Biochemist: Which surface of phosphoribosyl-ATP pyrophosphatase from Variovorax paradoxus does this antibody Fv cover?

Target: MTATVNTSDALARLAAVIESRLPARGGDPDKSYVARLLHKGPDAFLKKIGEEATEVVMAAKDADHGGDRTKIVNEVADLWFHTMVALAHYGFSPGEVIAELERREGTSGIEEKALRKAQAREASND

Starting Fv: VH: QVQLVQSGAEVKKPGASVKVSCKASGYTFTYYSIHWVRQAPGQGLEWMGYISDRFGELKYNEKFKGKATMTSDTSASTAYMELSSLRSDDTAVYYCARGYFVFYTLDYWGQGTTVTVSS VL: DIVMTQSPSTLSASVGDRVTITCKASQSITFLLAWYQQKPGKAPKLLISDASSLQSGVPSRFSGSGSGTEFTLTISSLQPDDFATYFCQQALETPLTFGQGTKLEIK

In silico complex, binder last:
């Protein structure tokens, strides 16, 4: 599994699978783990987000003390997966998350600095 | 390097049971599922089920419910499949294979365990 | 259950030939189709995942295409090492199902 993977394509493929398993799309909890998770409802996968975030921290601490570093990637993958389940349940896609990150990247430090100066000027005139 | 190493060939009489092991190495066992696939002599591949410890998932092909019992020992990174009440048509090569709990592509396979059931 | 149908069942070809194997699903499986190669006495080996993604170490003469219900595996220039049986598998849902296999024989 060492071939170069287009990250945007991989996330889009995973998102498409998760979306196809939504209850509204006829996802069958007897045929797919993802469908089963979505049918359980938001408390089930939202709790997983918190758990996986903690597991990422623990994997990083283990790696700092001679533990298996590859667990970091595995735990982050599980975290991303559960956040993508949450996105799908609430009607969003990982593409929307990427677009938001790209928007922040496109708002240059110059633009952000100018915006902060304009906002500070308005506040002081109050 | 990911490896799945299975237990050796078995010869059994009808009515007996057999337990095949599949020891995983080169990755963290609990993050993946183990699937079992059989291949009767001269035949194609037939999926039997999977087990995933991390997510508490255990799924059987309906055809093999009551025939196969899949278990695992996470501390030993080993999956097991037991076949009960063996019949001659259970003669096959049995493979374990690694998959993921979301995508059902089988990326690494054990070498196979030949189970021969003869009177 | 999703039925996977491969064609042809047997294919005779010579070294250097371009060969194509077809796999048809009884319902849409989107892009979730895998191809495996199996040589006599050996376990299957994953060649292609997600219809078209080559596994690491698989020669570039192998390619896969398709989506929905129809998929193809193409070997652009057949080599001696490629004579084997090929299986497609839908990776969408349980029970996982395989095509019946295509035996590629030397002519």
């Amino acid at each position: 599994m060492t071939a170069t993977v287009n990250t945007s394509d991989a996330l889009a493929r995973l998102a498409a699978v998760i979306e196809s398993r939504l209850p509204a799309r006829g996802g069958d909890p007897d045929k797919s783990y993802v469908a089963r998770l979505l049918h359980k409802g938001p408390d089930a996968f939202l709790k997983k987000i918190g758990e996986e975030a903690t597991e990422v921290v623990m994997a990083a601490k283990d790696a700092d003390h001679g533990g298996d570093r590859t667990k970091i990637v595995n735990e982050v993958a599980d975290l991303w997966f559960h956040t993508m389940v949450a996105l799908a349940h609430y009607g969003f896609s990982p593409g929307e998350v990427i677009a938001e990150l790209e928007r922040r990247e496109g708002t240059s430090g110059i633009e952000e600095k100018a915006l902060r100066k304009a906002q500070a000027r308005e506040a002081s005139n109050d | 390097q990911v490896q799945l190493v299975q237990s050796g060939a078995e010869v059994k009489k009808p009515g007996a049971s057999v337990k095949v092991s599949c020891k995983a190495s080169g990755y963290t066992f609990t993050y993946y599922s183990i699937h079992w696939v059989r291949q009767a002599p001269g035949q194609g591949l037939e999926w039997m089920g999977y087990i995933s410890d991390r997510f508490g998932e255990l799924k059987y092909n309906e055809k093999f419910k009551g025939k196969a019992t899949m278990t695992s020992d996470t501390s030993a990174s080993t999956a097991y499949m037991e076949l009960s009440s063996l019949r001659s048509d259970d003669t096959a090569v049995y493979y374990c294979a690694r998959g993921y709990f979301v995508f059902y592509t089988l990326d690494y396979w054990g070498q196979g365990t030949t189970v021969t059931v003869s009177s | 259950d999703i039925v996977m149908t491969q064609s042809p069942s047997t294919l005779s070809a010579s070294v250097g030939d371009r060969v194509t194997i077809t796999c048809k699903a009884s319902q849409s499986i989107t892009f979730l189709l895998a191809w495996y190669q199996q040589k006599p006495g050996k376990a299957p080996k994953l060649l292609i995942s997600d219809a078209s993604s080559l596994q690491s170490g698989v020669p570039s003469r192998f390619s896969g295409s398709g989506s929905g219900t129809e998929f193809t595996l193409t070997i652009s220039s057949l080599q001696p090492d490629d004579f084997a049986t090929y299986f497609c598998q839908q990776a969408l849902e349980t029970p996982l199902t395989f095509g019946q296999g295509t035996k590629l024989e030397i002519k």

Structural biologist: A mostly helical face, with hydrophobic L14, V17, Y33, V34 and F81, acidic E52, E75 and D78, and basic R13, R21, K31 and R36. Binder residues carry VH or VL, and numbering is sequential along each chain. Every structure and binding effect here is a computed best guess, not a measurement.

Biochemist: VH R54 pairs with all three acids, VH F103 touches L14 and V17, and VH Y104 hydrogen-bonds to Y33's backbone. Is predicted binding preserved, improved or reduced following VH R54→K/F103→Y/Y104→F?

Structural biologist: Preserved, so the parent stays. The first two swaps keep their partners, while VH F104 trades its hydrogen bond for contact with S32.

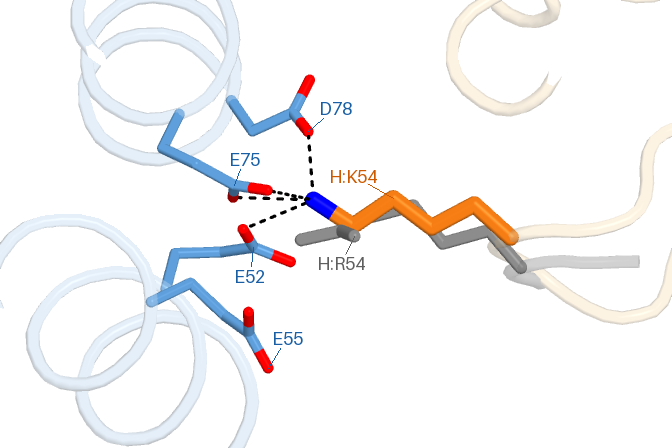
VH R54→K beside E52, E55, E75 and D78, with the old side chain gray, the new orange and target residues blue. The close-ups each come from a single predicted structure, whose polar contacts are dashed; the description keeps to bonds found in a majority of the models.

Biochemist: VH Y31 contacts N74 and hydrogen-bonds to E75; VL E93 pairs with K31. Would VH Y31→H/VL E93→V be expected to bind less well than the parent?

Structural biologist: Yes, the predicted binding is much weaker. Histidine keeps the hydrogen bond, but valine cannot form the salt bridge, a plausible though unisolated cause.

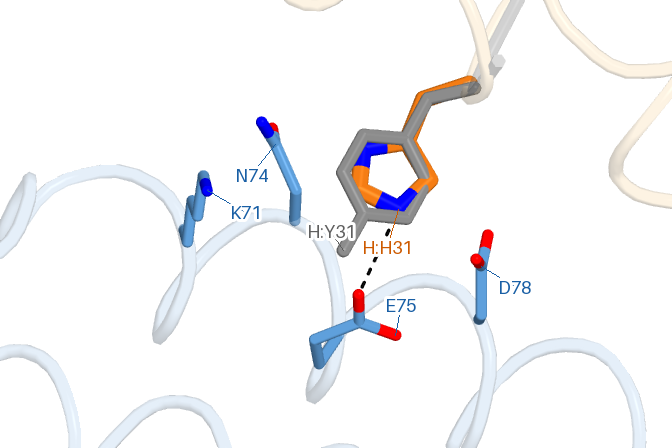
VH Y31→H beside K71, N74, E75 and D78.

Biochemist: VL D50 forms a salt bridge with R13. Hypothetically, would VH Y31→I/VL D50→Y make predicted binding worse or better?

Structural biologist: Neither, as modelled. Isoleucine touches only N74, and tyrosine lies against T7 and R13. New packing may offset the lost polar bonds.

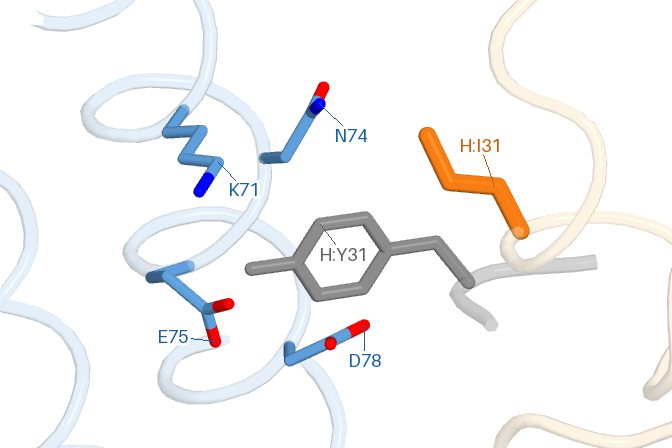
VH Y31→I beside K71, N74, E75 and D78.

Biochemist: VL S53 and VL A91 make no consistent contact. Is VL S53→R/A91→S a predicted improvement or regression?

Structural biologist: Neither; it performs on par. Arginine rests against R13 despite their like charges, and serine gains a backbone hydrogen bond with R21.

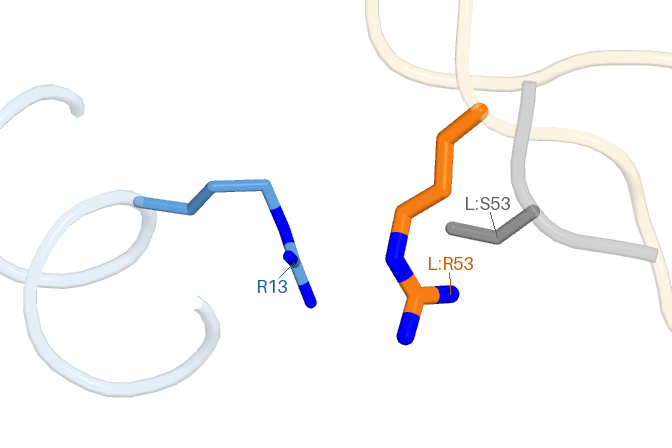
VL S53→R beside R13.

Biochemist: VH Y50 grazes Y33 and R36, while VH R54 and VL D50 hold their salt bridges. Does VH Y50→Q/VH R54→Y/VL D50→W weaken or strengthen predicted binding?

Structural biologist: It weakens it greatly, leaving no reliable placement for the Fv. I suspect the lost positive charge beside the acids, though three things change together.

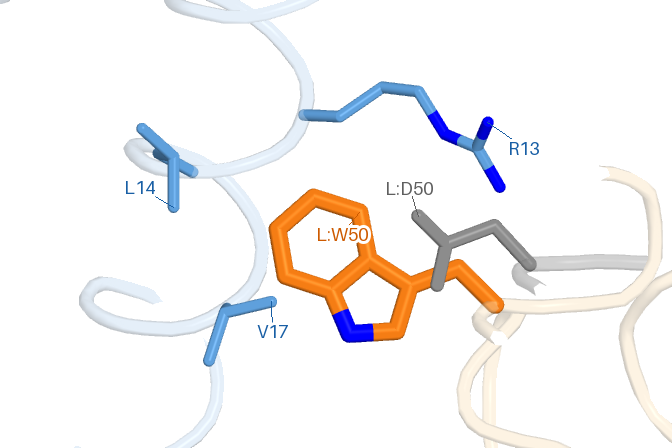
VL D50→W with R13, L14 and V17.

Biochemist: VL S56 just brushes M1 and A3, and VL E93 pairs with K31. Any expected binding penalty from VL S56→T/E93→D?

Structural biologist: None, and no bonus either. Threonine makes no lasting contact. Aspartate still touches K31 but pairs with R21, suggesting that either basic partner will serve.

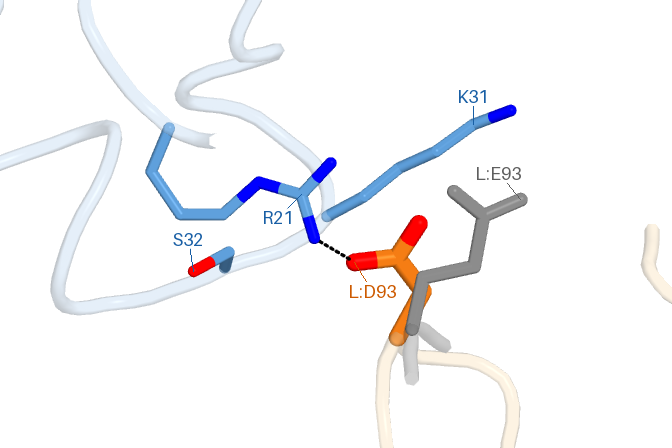
VL E93→D beside R21, K31 and S32.

Biochemist: VH Y108→F/VL D50→Y/VL E93→Q replaces a residue without stable contacts and the partners of R13 and K31. Is predicted binding preserved, improved or reduced?

Structural biologist: Reduced. Both VL positions keep touching their partners but lose the salt bridges. Since VL D50→Y is tolerated in another mutant, suspicion falls again on neutralizing VL E93.

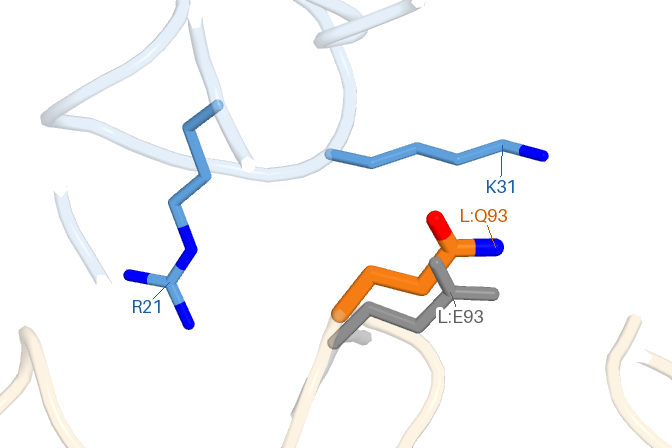
VL E93→Q beside R21 and K31.

Biochemist: VH V102 sits against V34 and F81, and VH F103 against L14 and V17. Would VH V102→I/F103→L be expected to bind less well than the parent?

Structural biologist: No, comparable binding is predicted. Leucine keeps only V17, but isoleucine picks up L14 and a backbone hydrogen bond with R21, perhaps compensating.

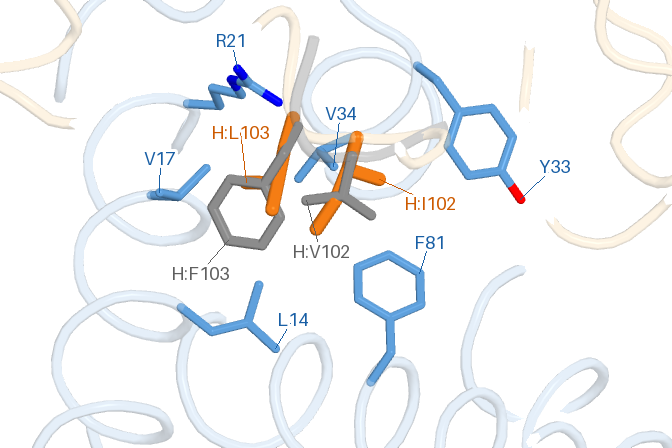
VH V102→I/F103→L among L14, V17, R21, V34 and F81.

Biochemist: VH F101 touches Y33 and F81, next to VH V102, and VL T94 hydrogen-bonds to K31's backbone. Hypothetically, is modelled binding worse or better with VH F101→N/VH V102→W/VL T94→W?

Structural biologist: Neither, by prediction. Asparagine keeps only Y33, while VH W102 covers Y33, D78 and F81. VL W94 retains the backbone-to-backbone bond and spreads over D30 through Y33 and R36. The added bulk may balance lost contacts, including the R13 salt bridge.

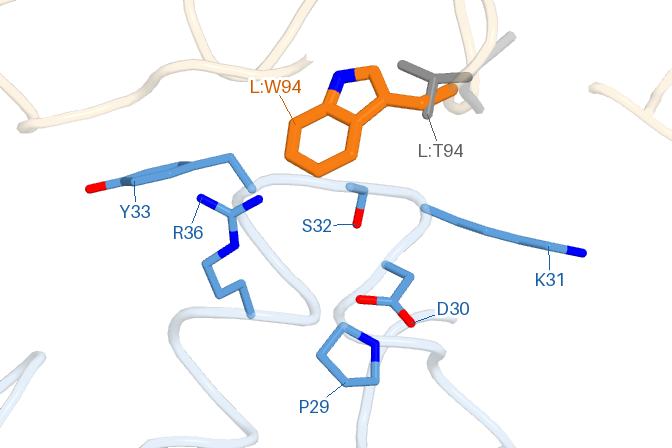
VL T94→W beside D30, K31, S32, Y33 and R36.

Biochemist: VH R54→V/VL D50→E changes the partners of the three acids and R13. A predicted improvement or regression?

Structural biologist: A large regression, with no trustworthy bound arrangement. Glutamate preserves its position's charge, so the likelier cause is valine, which offers the acids nothing to pair with.

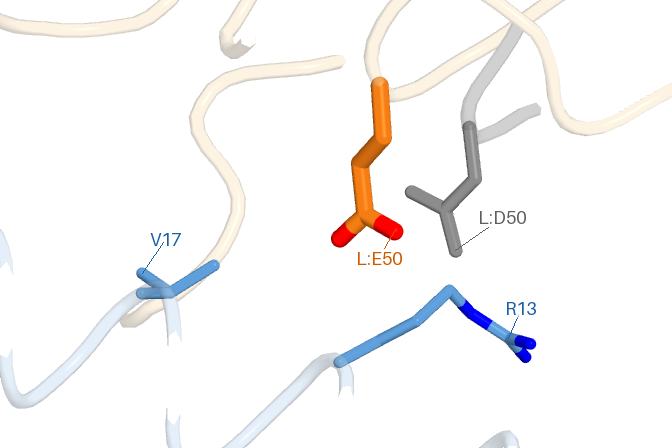
VL D50→E with R13 and V17.

Biochemist: VH T28 skims D68 and N74, while VH F101 and VH V102 cover Y33, V34 and F81. Does VH T28→Y/F101→M/V102→R weaken or strengthen modelled binding?

Structural biologist: It weakens it sharply. Tyrosine hydrogen-bonds to D68, methionine keeps Y33, and arginine bonds with D78 and H82, so the new contacts don't explain it. Burying a charge among hydrophobic residues may cost more than those bonds repay.

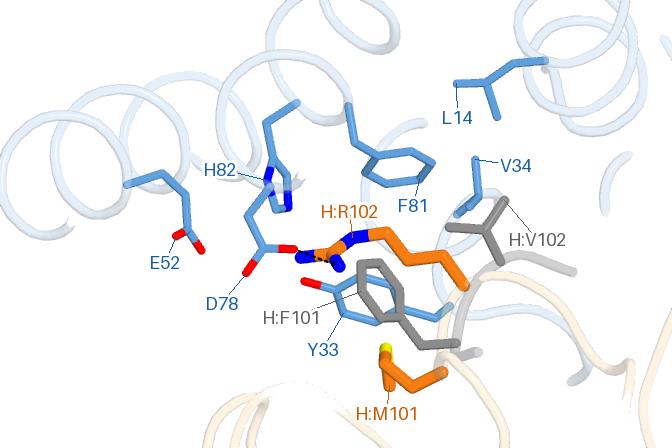
VH F101→M/V102→R among Y33, V34, D78, F81 and H82.

Biochemist: The parent still has VH R54 on the acids and VL S53 unengaged. Any expected penalty from VH R54→K/VL S53→R?

Structural biologist: None; it's a slight bonus, and this mutant becomes the parent. Lysine keeps all three salt bridges, and arginine lies against R13. Each swap also appears in a neutral mutant, so the source of the gain is unclear.

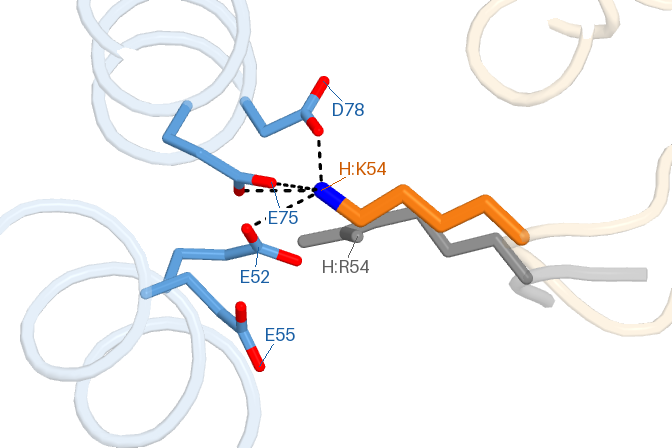
VH R54→K beside E52, E55, E75 and D78.

Biochemist: VL R53 now touches R13, and VL T94 holds K31's backbone. Is predicted binding preserved, improved or reduced following VL R53→T/T94→E?

Structural biologist: Preserved, so the parent stays. Threonine hardly reaches R13. Glutamate keeps the backbone-to-backbone bond and pairs with R36, without net benefit.

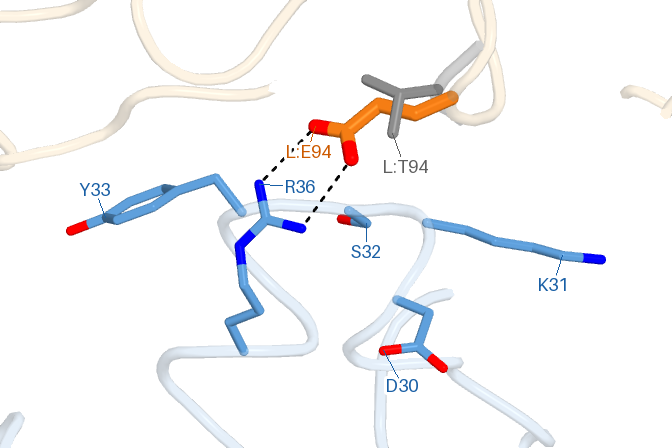
VL T94→E beside D30, K31, S32, Y33 and R36.

Biochemist: VH F101 contacts Y33 and F81, and VL L92 has a backbone hydrogen bond with R21. Would VH F101→L/VL L92→F be expected to bind less well than the parent?

Structural biologist: No, it is predicted to bind better, and both swaps carry forward. Leucine keeps Y33, phenylalanine adds packing against R21, and VH V102 gains L14 and V17. An aromatic ring suits arginine's flat end, and leucine may let the loop settle, but neither swap is isolated.

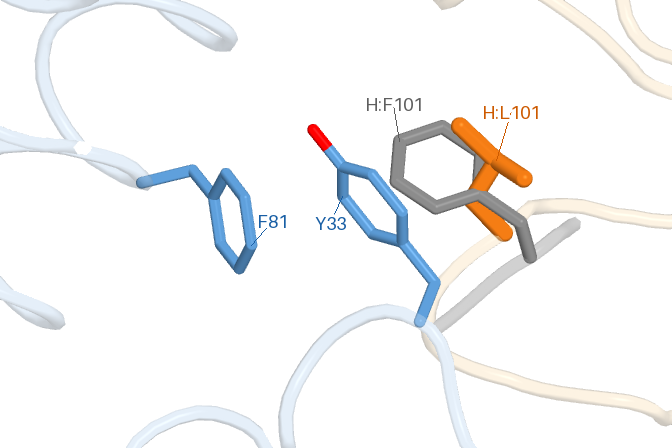
VH F101→L beside Y33 and F81.

Biochemist: VH V102 now touches L14, V17, V34 and F81, VH Y104 bonds to Y33's backbone, and VL T30 has no regular partner. Hypothetically, would VH V102→I/VH Y104→F/VL T30→H make predicted binding worse or better?

Structural biologist: Slightly better, as modelled, making this the parent. Isoleucine keeps V34 and F81 and gains a backbone bond with R21, while phenylalanine touches S32. Histidine packs against and hydrogen-bonds to S20 and R25. That extra reach may help, though the credit can't be divided.

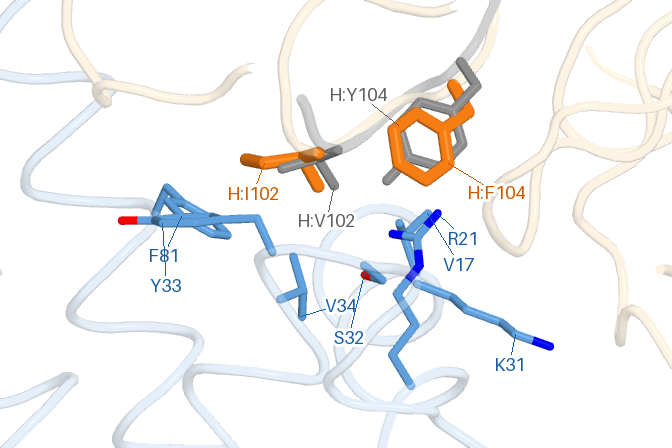
VH V102→I/Y104→F among R21, S32, Y33, V34 and F81.

Biochemist: Which design is best overall?

Structural biologist: That one, predicted to bind far better than the start. It carries VH R54→K/F101→L/V102→I/Y104→F and VL T30→H/S53→R/L92→F.

Final Fv: VH: QVQLVQSGAEVKKPGASVKVSCKASGYTFTYYSIHWVRQAPGQGLEWMGYISDKFGELKYNEKFKGKATMTSDTSASTAYMELSSLRSDDTAVYYCARGYLIFFTLDYWGQGTTVTVSS VL: DIVMTQSPSTLSASVGDRVTITCKASQSIHFLLAWYQQKPGKAPKLLISDASRLQSGVPSRFSGSGSGTEFTLTISSLQPDDFATYFCQQAFETPLTFGQGTKLEIK

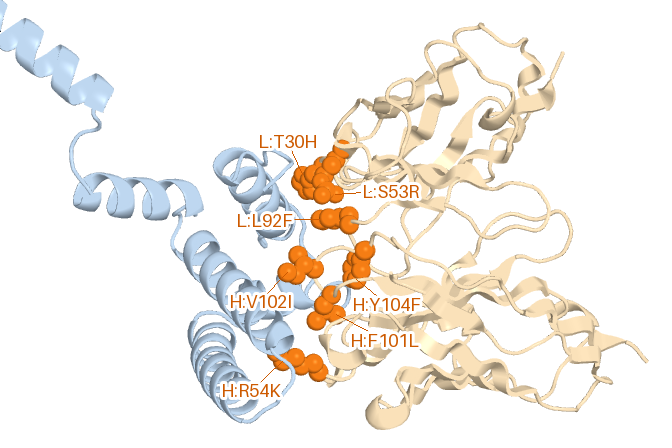
The final complex, target pale blue and binder pale orange, with changed side chains as orange spheres.

Biochemist: So what does this target want from a binder?

Structural biologist: The predictions favor a hydrophobic center flanked by matched charges. That means lysine or arginine at VH 54 for E52, E75 and D78, and an acid at VL 93 for K31 or R21. Between them, mostly hydrophobic residues at VH 101 to 103 cover L14, V17, Y33, V34 and F81, with some freedom in size. VL F92 against R21 and VL H30 against S20 and R25 accompany gains, while the R13 salt bridge appears dispensable.

They disfavor neutralizing VH 54 or VL 93, or placing arginine at VH 102, although each warning rests on mutants with several swaps.